# Replacements in a minibinder against a CMP/dCMP-type deaminase domain-containing protein

The target was a CMP/dCMP-type deaminase domain-containing protein from unclassified Betaproteobacteria.

Target sequence: MSDDHIHYMRLALERARGAAREGNRPVASIIVRDGAIIGEGQNTMFTDFDPSAHAEVAAIRQACNRLKTVDLPGSTLYSTLEPCPMCFWAMQEAKIGRLVLGARHASVKRTDLGRYTVESFLEFTGRKLEVINGVLAEECEAMRLEWLEAQAAKKP

Starting binder sequence: MVPGLTPRERRRLEIIVEFYDLATDGASKALYRAQFEYVARKIRKRLRREGLEGLDGELDALVDAIREYFRRRQ

Folding the sequences together gives this model.
Amino acid sequence: MSDDHIHYMRLALERARGAAREGNRPVASIIVRDGAIIGEGQNTMFTDFDPSAHAEVAAIRQACNRLKTVDLPGSTLYSTLEPCPMCFWAMQEAKIGRLVLGARHASVKRTDLGRYTVESFLEFTGRKLEVINGVLAEECEAMRLEWLEAQAAKKP
Amino acid sequence: MVPGLTPRERRRLEIIVEFYDLATDGASKALYRAQFEYVARKIRKRLRREGLEGLDGELDALVDAIREYFRRRQ
Repeated sequence: MSDDHIHYMRLALERARGAAREGNRPVASIIVRDGAIIGEGQNTMFTDFDPSAHAEVAAIRQACNRLKTVDLPGSTLYSTLEPCPMCFWAMQEAKIGRLVLGARHASVKRTDLGRYTVESFLEFTGRKLEVINGVLAEECEAMRLEWLEAQAAKKP
Repeated sequence: MVPGLTPRERRRLEIIVEFYDLATDGASKALYRAQFEYVARKIRKRLRREGLEGLDGELDALVDAIREYFRRRQ
């Protein structure tokens, strides 16, 4: 495993904690190409009142806007949580070549997406995208549990 | 301008500085500062591996200039 993957996931993890402090879900993504971050995003669903305001979509929109393009070939997206179907399709539309993820939906007990995984989605569509999982997985999982505990404490 | 940087390393630093300037909030700026420090450490490690320790002073000067650039534009 590249030390770069750990470095970028740790940056994403810190950004995700910021999203939680702002009242959103603790999810963040960064997009790297040629060893530089070209886009970053965090969940803003609850502050923007937008159910599509996911970290991955925000990072893609930012990178494409900065680079004046709709395709991000040769790029890697780092996400603290496995992308949902909406975000994973956006990554494929943007031609992102690689996903590095921390936590899986199953490991944070998210069951509202049935048997969906990014791998099952790739099989379904016949598309290729390299998936590297488990990067800082325990830290990404713990962040969600910590956040859930904090949400429970706010509702006496 | 700094001898010893590969074309890839030069591009990485240029992109970092450009996107630092495009960032509009403190969290994004902090992220690019952290990326800069990481890339600078990787460059120094490469110089040492290739026996180019004589360029440490020039790398230090570049790193200090970029750190000062970031401070002025926070």

All structures and outcomes were computed rather than measured, with each effect derived by comparing predicted interfaces.

## Design 1: R12I

Scoring R12I suggested far better binding to the target. On the binder's first helix, Arg12 had rested against target Gly35 and hydrogen-bonded to its backbone. Isoleucine kept only the packing, while binder Ser28 gained a hydrogen bond to target Arg15. A compact nonpolar side chain may cover a glycine well, though the contacts hardly explained so large a gain. This design became the incumbent.

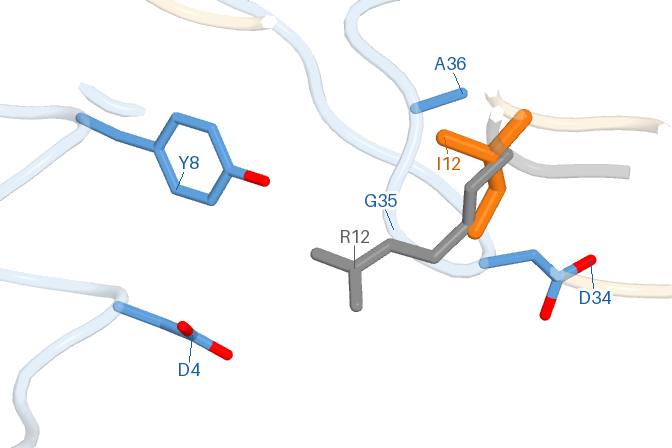
R12I near target Asp34, Gly35 and Ala36, with the old side chain gray, the new one orange and target residues blue. In every panel, a dashed line is a polar contact in that particular model; a bond that most other predictions lack is treated as absent in the text.

## Design 2: I15L/Y38H

The binder carrying I15L/Y38H was predicted to underperform the incumbent. Leu15, on the first helix, met target Ala36 as isoleucine had. On the second helix, His38 retained contact with target His7 and a hydrogen bond to target Asp4, but lost tyrosine's packing against Asp4 and the bond to its backbone. Binder Gln35 also lost its bonds to target His7 and Tyr8. Neither replacement could be blamed alone, and both were dropped.

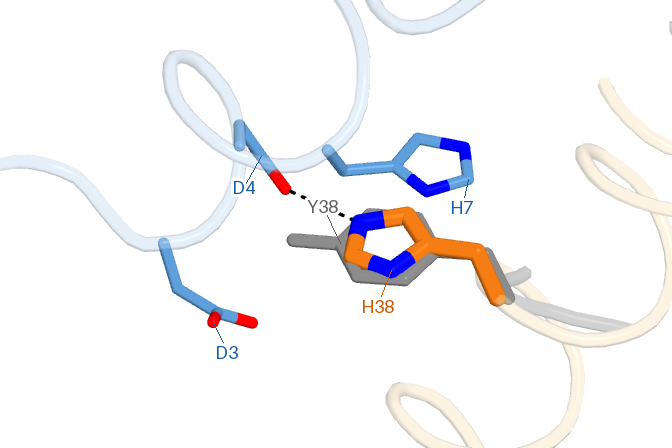
Y38H beside target Asp3, Asp4 and His7.

## Design 3: Q35D

In silico, Q35D lowered affinity sharply. Gln35, on the binder's second helix, had hydrogen-bonded to target His7, Tyr8 and the Gly35 backbone while lying against Tyr8 and Ile37. Aspartate is shorter and lacks the amide's hydrogen-bond donor, which may have mattered in this background. The variant could not be placed reliably on the target, so its contacts were unknown. The incumbent stayed.

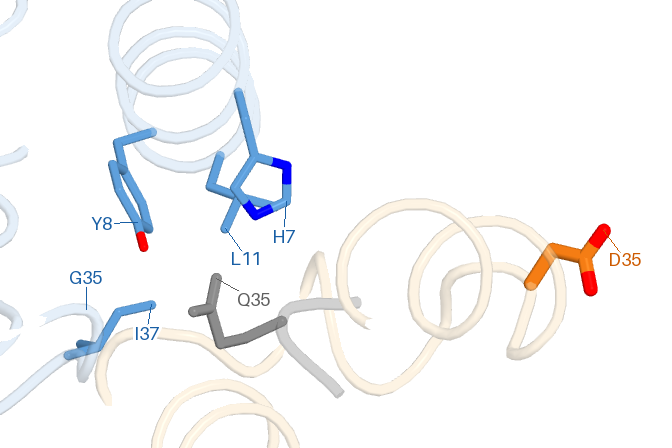
Q35D laid onto the earlier design's pose, near target His7, Tyr8, Gly35 and Ile37.

## Design 4: I15D/K42R

Predicted affinity following I15D/K42R turned out lower. Arg42, on the second helix, preserved lysine's salt bridge to target Asp4, whereas Asp15 only grazed target Ala36. Exchanging a nonpolar contact for a charge seemed the likelier cause, although neither replacement was tested alone. Both were discarded.

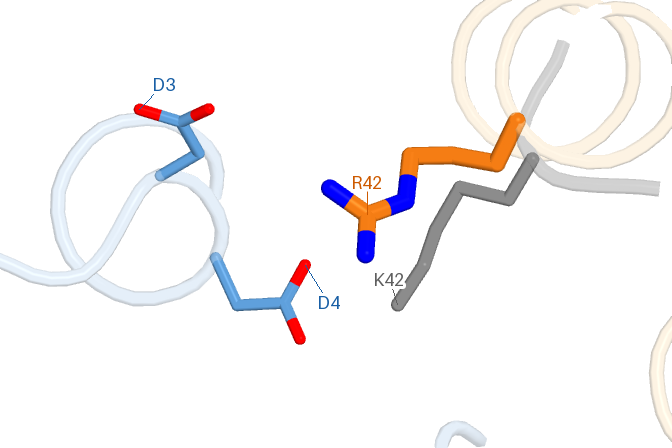
K42R beside target Asp3 and Asp4.

## Design 5: A27L

With A27L under evaluation, the result was a looser predicted binder than the incumbent. Both alanine and leucine at this second-helix position leaned on target Arg15, so the added bulk found no new partner. Binder Tyr32 lost its hydrogen bond to target Glu40, perhaps because the helix shifted. Alanine was retained.

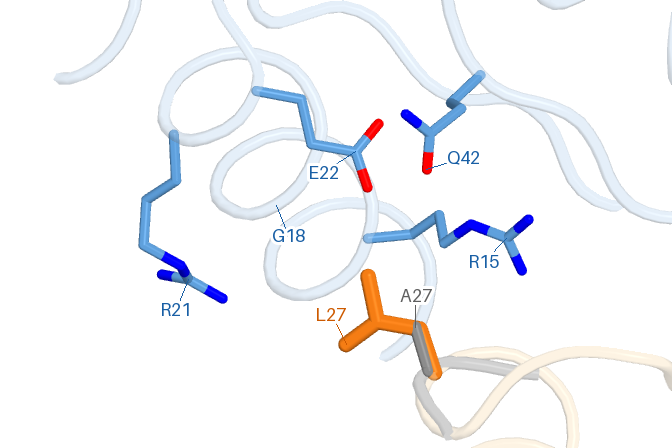
A27L near target Arg15, Gly18 and Arg21.

## Design 6: I12R/L22E

Scoring I12R/L22E pointed to better binding. The restored Arg12 still lay against target Gly35 and now hydrogen-bonded to the backbone of target Asp34. Farther along the first helix, Leu22 had scarcely reached target Arg66, but Glu22 packed against it and formed a salt bridge. Binder Phe19 lost contact with target Ile37 and Ile38.

Since position 12 had simply reverted, this design differed from the starting binder only by L22E, which suggested that pairing a carboxylate with target Arg66 was valuable. It became the incumbent.

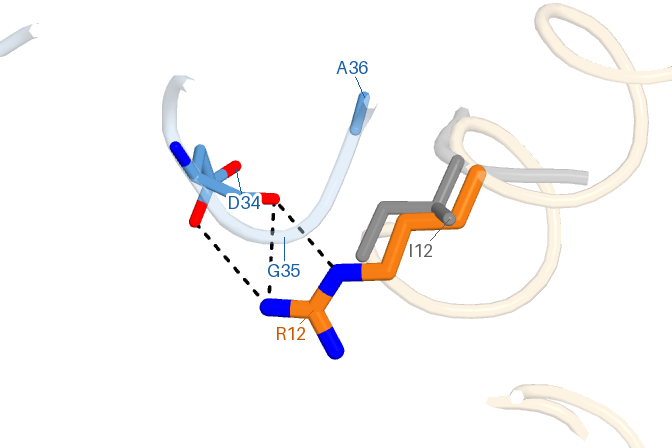
I12R beside target Asp34, Gly35 and Ala36.

## Design 7: A23S/A27L

Carrying A23S/A27L, the binder fell short of the incumbent in modelled binding. In a binder loop, Ala23 had lacked a steady partner, and serine only brushed target Glu40 and Arg66. Leu27 reached target Gly18 as well as Arg15, and binder Phe19 regained target Ile38. These added contacts did not explain the decline, and the pair was dropped.

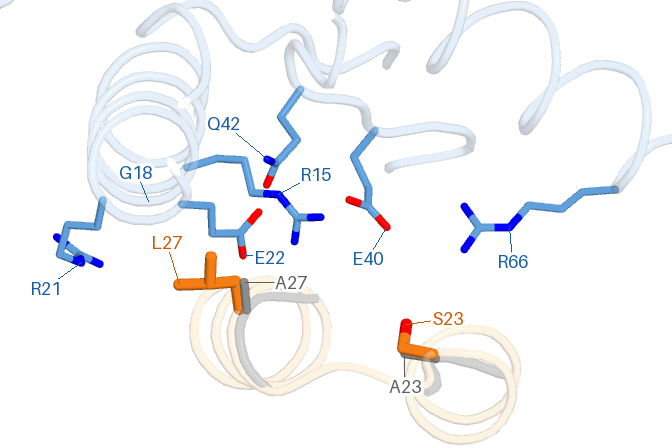
A23S/A27L with target Arg15, Gly18, Glu40 and Arg66.

## Design 8: F19H/S28A

In silico, F19H/S28A left affinity about the same. On the first helix, His19 kept phenylalanine's contact with target Arg66 and added hydrogen bonds to it and to the target Ile37 backbone. On the second, Ala28 gave up serine's bond to target Arg15, and binder Leu31 parted from Ile37. Gains and losses may have cancelled. The incumbent remained.

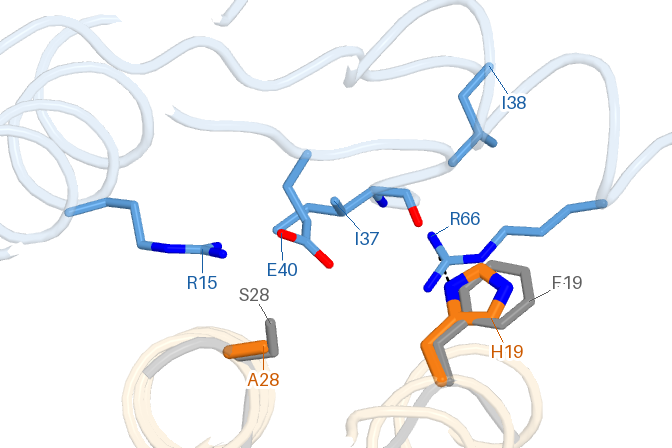
F19H/S28A with target Arg15, Ile37, Glu40 and Arg66.

## Design 9: I15M/F19D

Computed affinity after I15M/F19D came out lower. Met15 maintained the contact with target Ala36, and Asp19 traded aromatic packing against target Arg66 for a salt bridge. However, binder Glu22 lost its own bridge to Arg66, suggesting that the carboxylates competed. Binder Leu31 also lost target Ile37, and binder Tyr32 its bond to target Glu40. Neither replacement was kept.

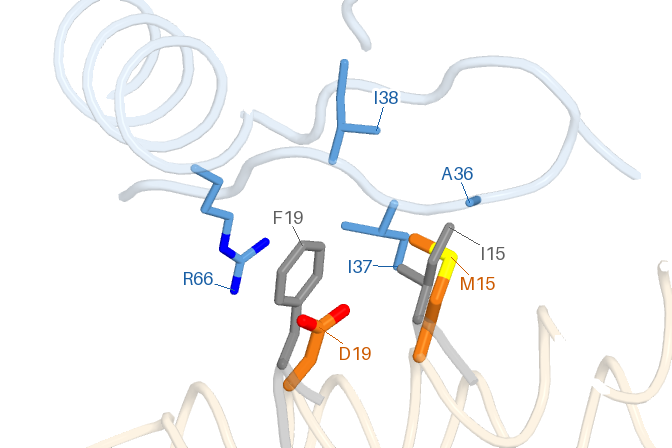
I15M/F19D with target Ala36, Ile37, Ile38 and Arg66.

## Design 10: Y38R

Evaluation of Y38R gave a binder expected to hold the target more loosely than the incumbent did. Tyr38 had hydrogen-bonded to target Asp4 and rested on target His7. Arginine kept the His7 contact, formed salt bridges with target Asp3 and Asp4, and bonded to the Asp3 backbone. The contacts alone did not explain the loss; tyrosine's large, rigid ring may simply have fitted better. Tyrosine stayed.

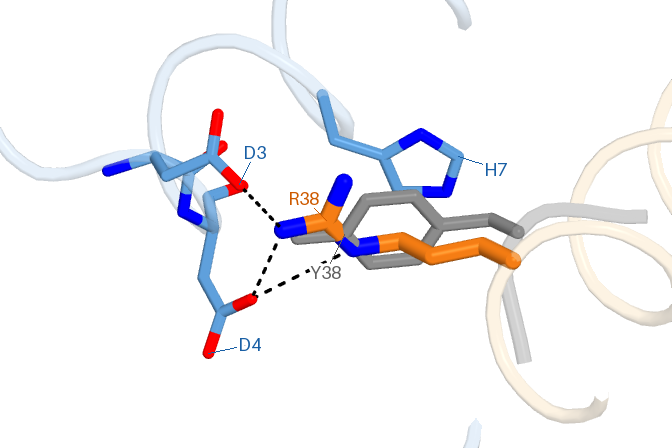
Y38R beside target Asp3, Asp4 and His7.

## Design 11: A27L/Q35D

Scoring A27L/Q35D suggested essentially unchanged binding. Leu27 touched target Gly18 in addition to Arg15. Asp35 held on to target His7 and Ile37 but lost Tyr8 and Gly35, while binder Leu31 moved from target Ile37 to Leu11.

Each replacement alone had hurt predicted binding in the previous incumbent, Q35D severely. The contacts did not reveal why they were tolerated together here, a reminder that effects need not add up or transfer between backgrounds. The pair was not adopted.

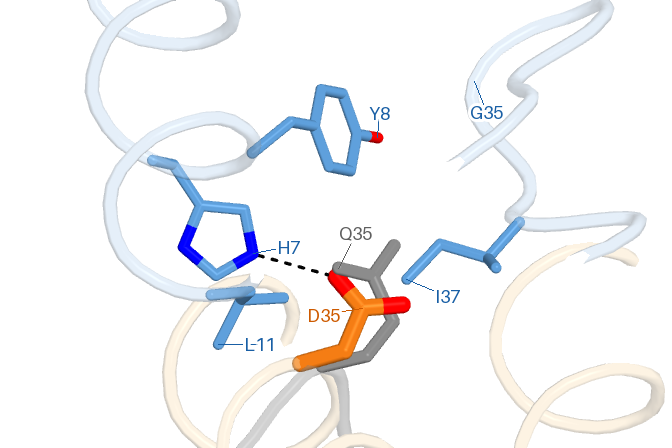
Q35D among target His7, Tyr8, Leu11, Gly35 and Ile37.

## Design 12: L31I

The binder bearing L31I matched the incumbent in predicted binding. On the second helix, Leu31 had nestled against target Ile30, Ile37 and Glu40. Isoleucine, which branches nearer the backbone, met target Arg15 and Glu40 instead, and binder Phe19 regained target Ile38. One packing arrangement apparently served about as well as the other, and leucine was retained.

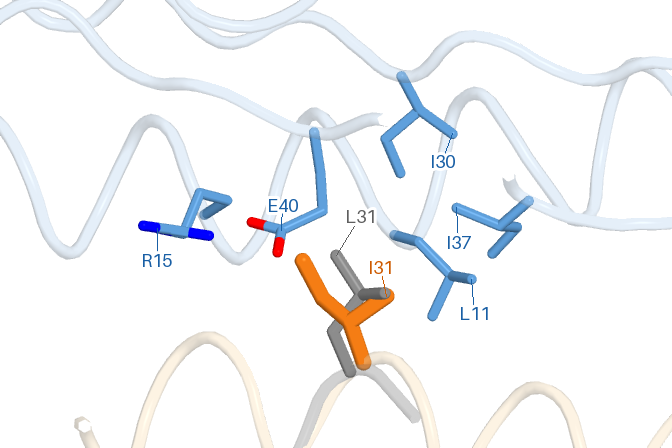
L31I among target Arg15, Ile30, Ile37 and Glu40.

## Design 13: I15L/L31I

In silico, I15L/L31I did not appreciably alter affinity. Ile31 again exchanged target Ile30 and Ile37 for Arg15 while keeping Glu40, and Leu15 made only glancing contact with target Ala36. Looser packing at position 15 thus seemed tolerable, at least with a nonpolar residue. The incumbent stood.

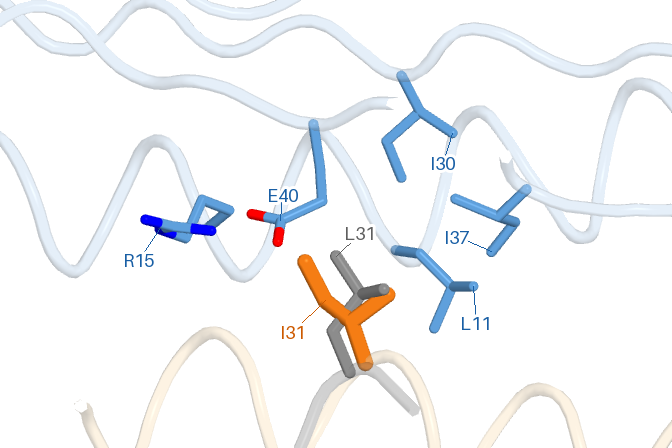
L31I with target Leu11, Arg15, Ile30, Ile37 and Glu40.

## Design 14: F19Y

Modelled affinity following F19Y proved about the same. Tyrosine lay against target Arg66 as phenylalanine had, a common arrangement between an aromatic ring and arginine. Its hydroxyl found no hydrogen-bond partner on the target, which probably accounted for the tie. Phe19 was kept.

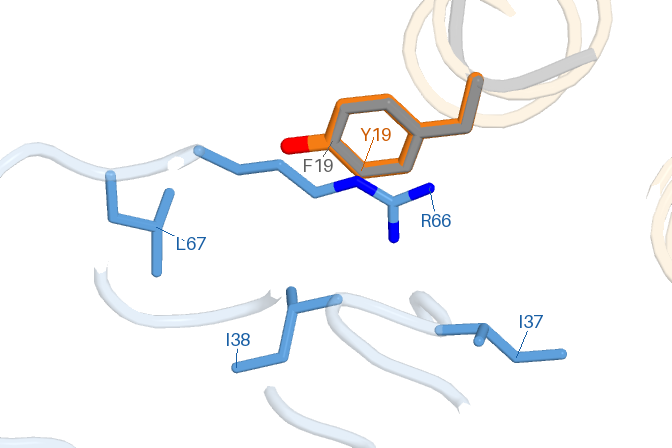
F19Y near target Ile37, Ile38, Arg66 and Leu67.

## Design 15: R12A

When R12A was evaluated, the result was a looser predicted binder than the incumbent. Alanine lost arginine's bond to the target Asp34 backbone and hardly reached target Gly35 or Ala36. New packing of binder Arg8 against target Asp34, and of binder Phe19 against target Ile38, did not compensate. Because isoleucine had done well without a backbone bond, poor coverage of Gly35 was the more consistent explanation. Arg12 stayed.

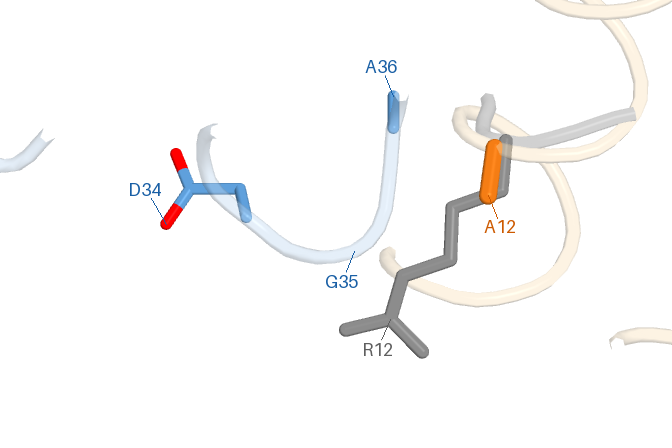
R12A beside target Asp34, Gly35 and Ala36.

## Design 16: R11M

Scoring R11M indicated about the same binding. Arg11, on the first helix, had made no lasting target contact, and methionine merely skimmed target Asp34 and Ala36, while binder Phe19 regained target Ile38. The position probably lay too far toward the rim to matter, and the replacement was not kept.

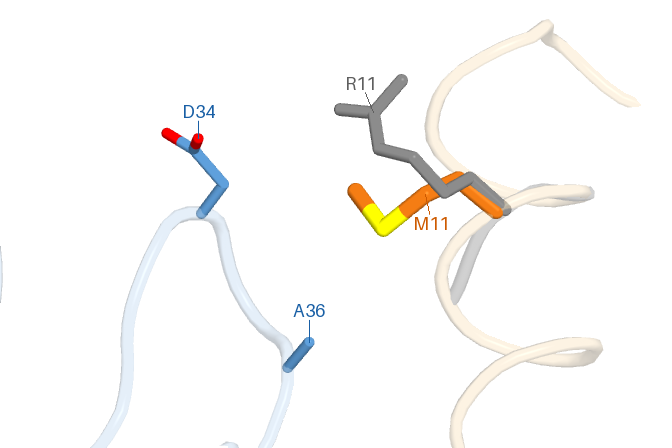
R11M near target Asp34 and Ala36.

## The final design

The best binder overall was design 6. Its only net replacement was L22E, and it was predicted to bind far better than the starting binder, with a confidently modelled interface.

Final sequence: MVPGLTPRERRRLEIIVEFYDEATDGASKALYRAQFEYVARKIRKRLRREGLEGLDGELDALVDAIREYFRRRQ

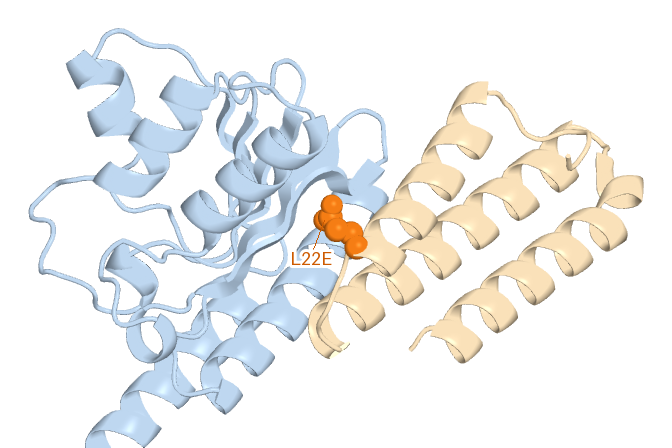
The whole final complex, with the target pale blue, the binder pale orange and the L22E side chain as orange spheres.

## What this target wanted from a binder

On the binder's first helix, the predictions favored glutamate at 22 to pair with target Arg66, alongside an aromatic ring at 19. Position 12 appeared to need enough bulk to cover target Gly35: isoleucine beat arginine in the starting background, and arginine beat alanine once Glu22 was present. Ile12 was never tried with Glu22. A nonpolar residue at 15 seemed to suit target Ala36, and binder Arg8 formed a salt bridge with target Asp34 in the final model.

On the second helix, the predictions favored a small residue at 27, leucine or isoleucine at 31, and tyrosine at 38 against target Asp4 and His7. Glutamine was the safer choice at 35, linking target His7, Tyr8 and Gly35. Binder Ser28, Tyr32 and Lys42 supplied polar contacts to target Arg15, Glu40 and Asp4 respectively, though none was varied alone.

The predictions argued against alanine at 12, arginine at 38, and either leucine at 27 or aspartate at 35 on its own. Aspartate at 15 or 19 and histidine at 38 were also suspect, but appeared only in paired replacements. Extra contacts, even salt bridges, did not by themselves ensure better predicted binding.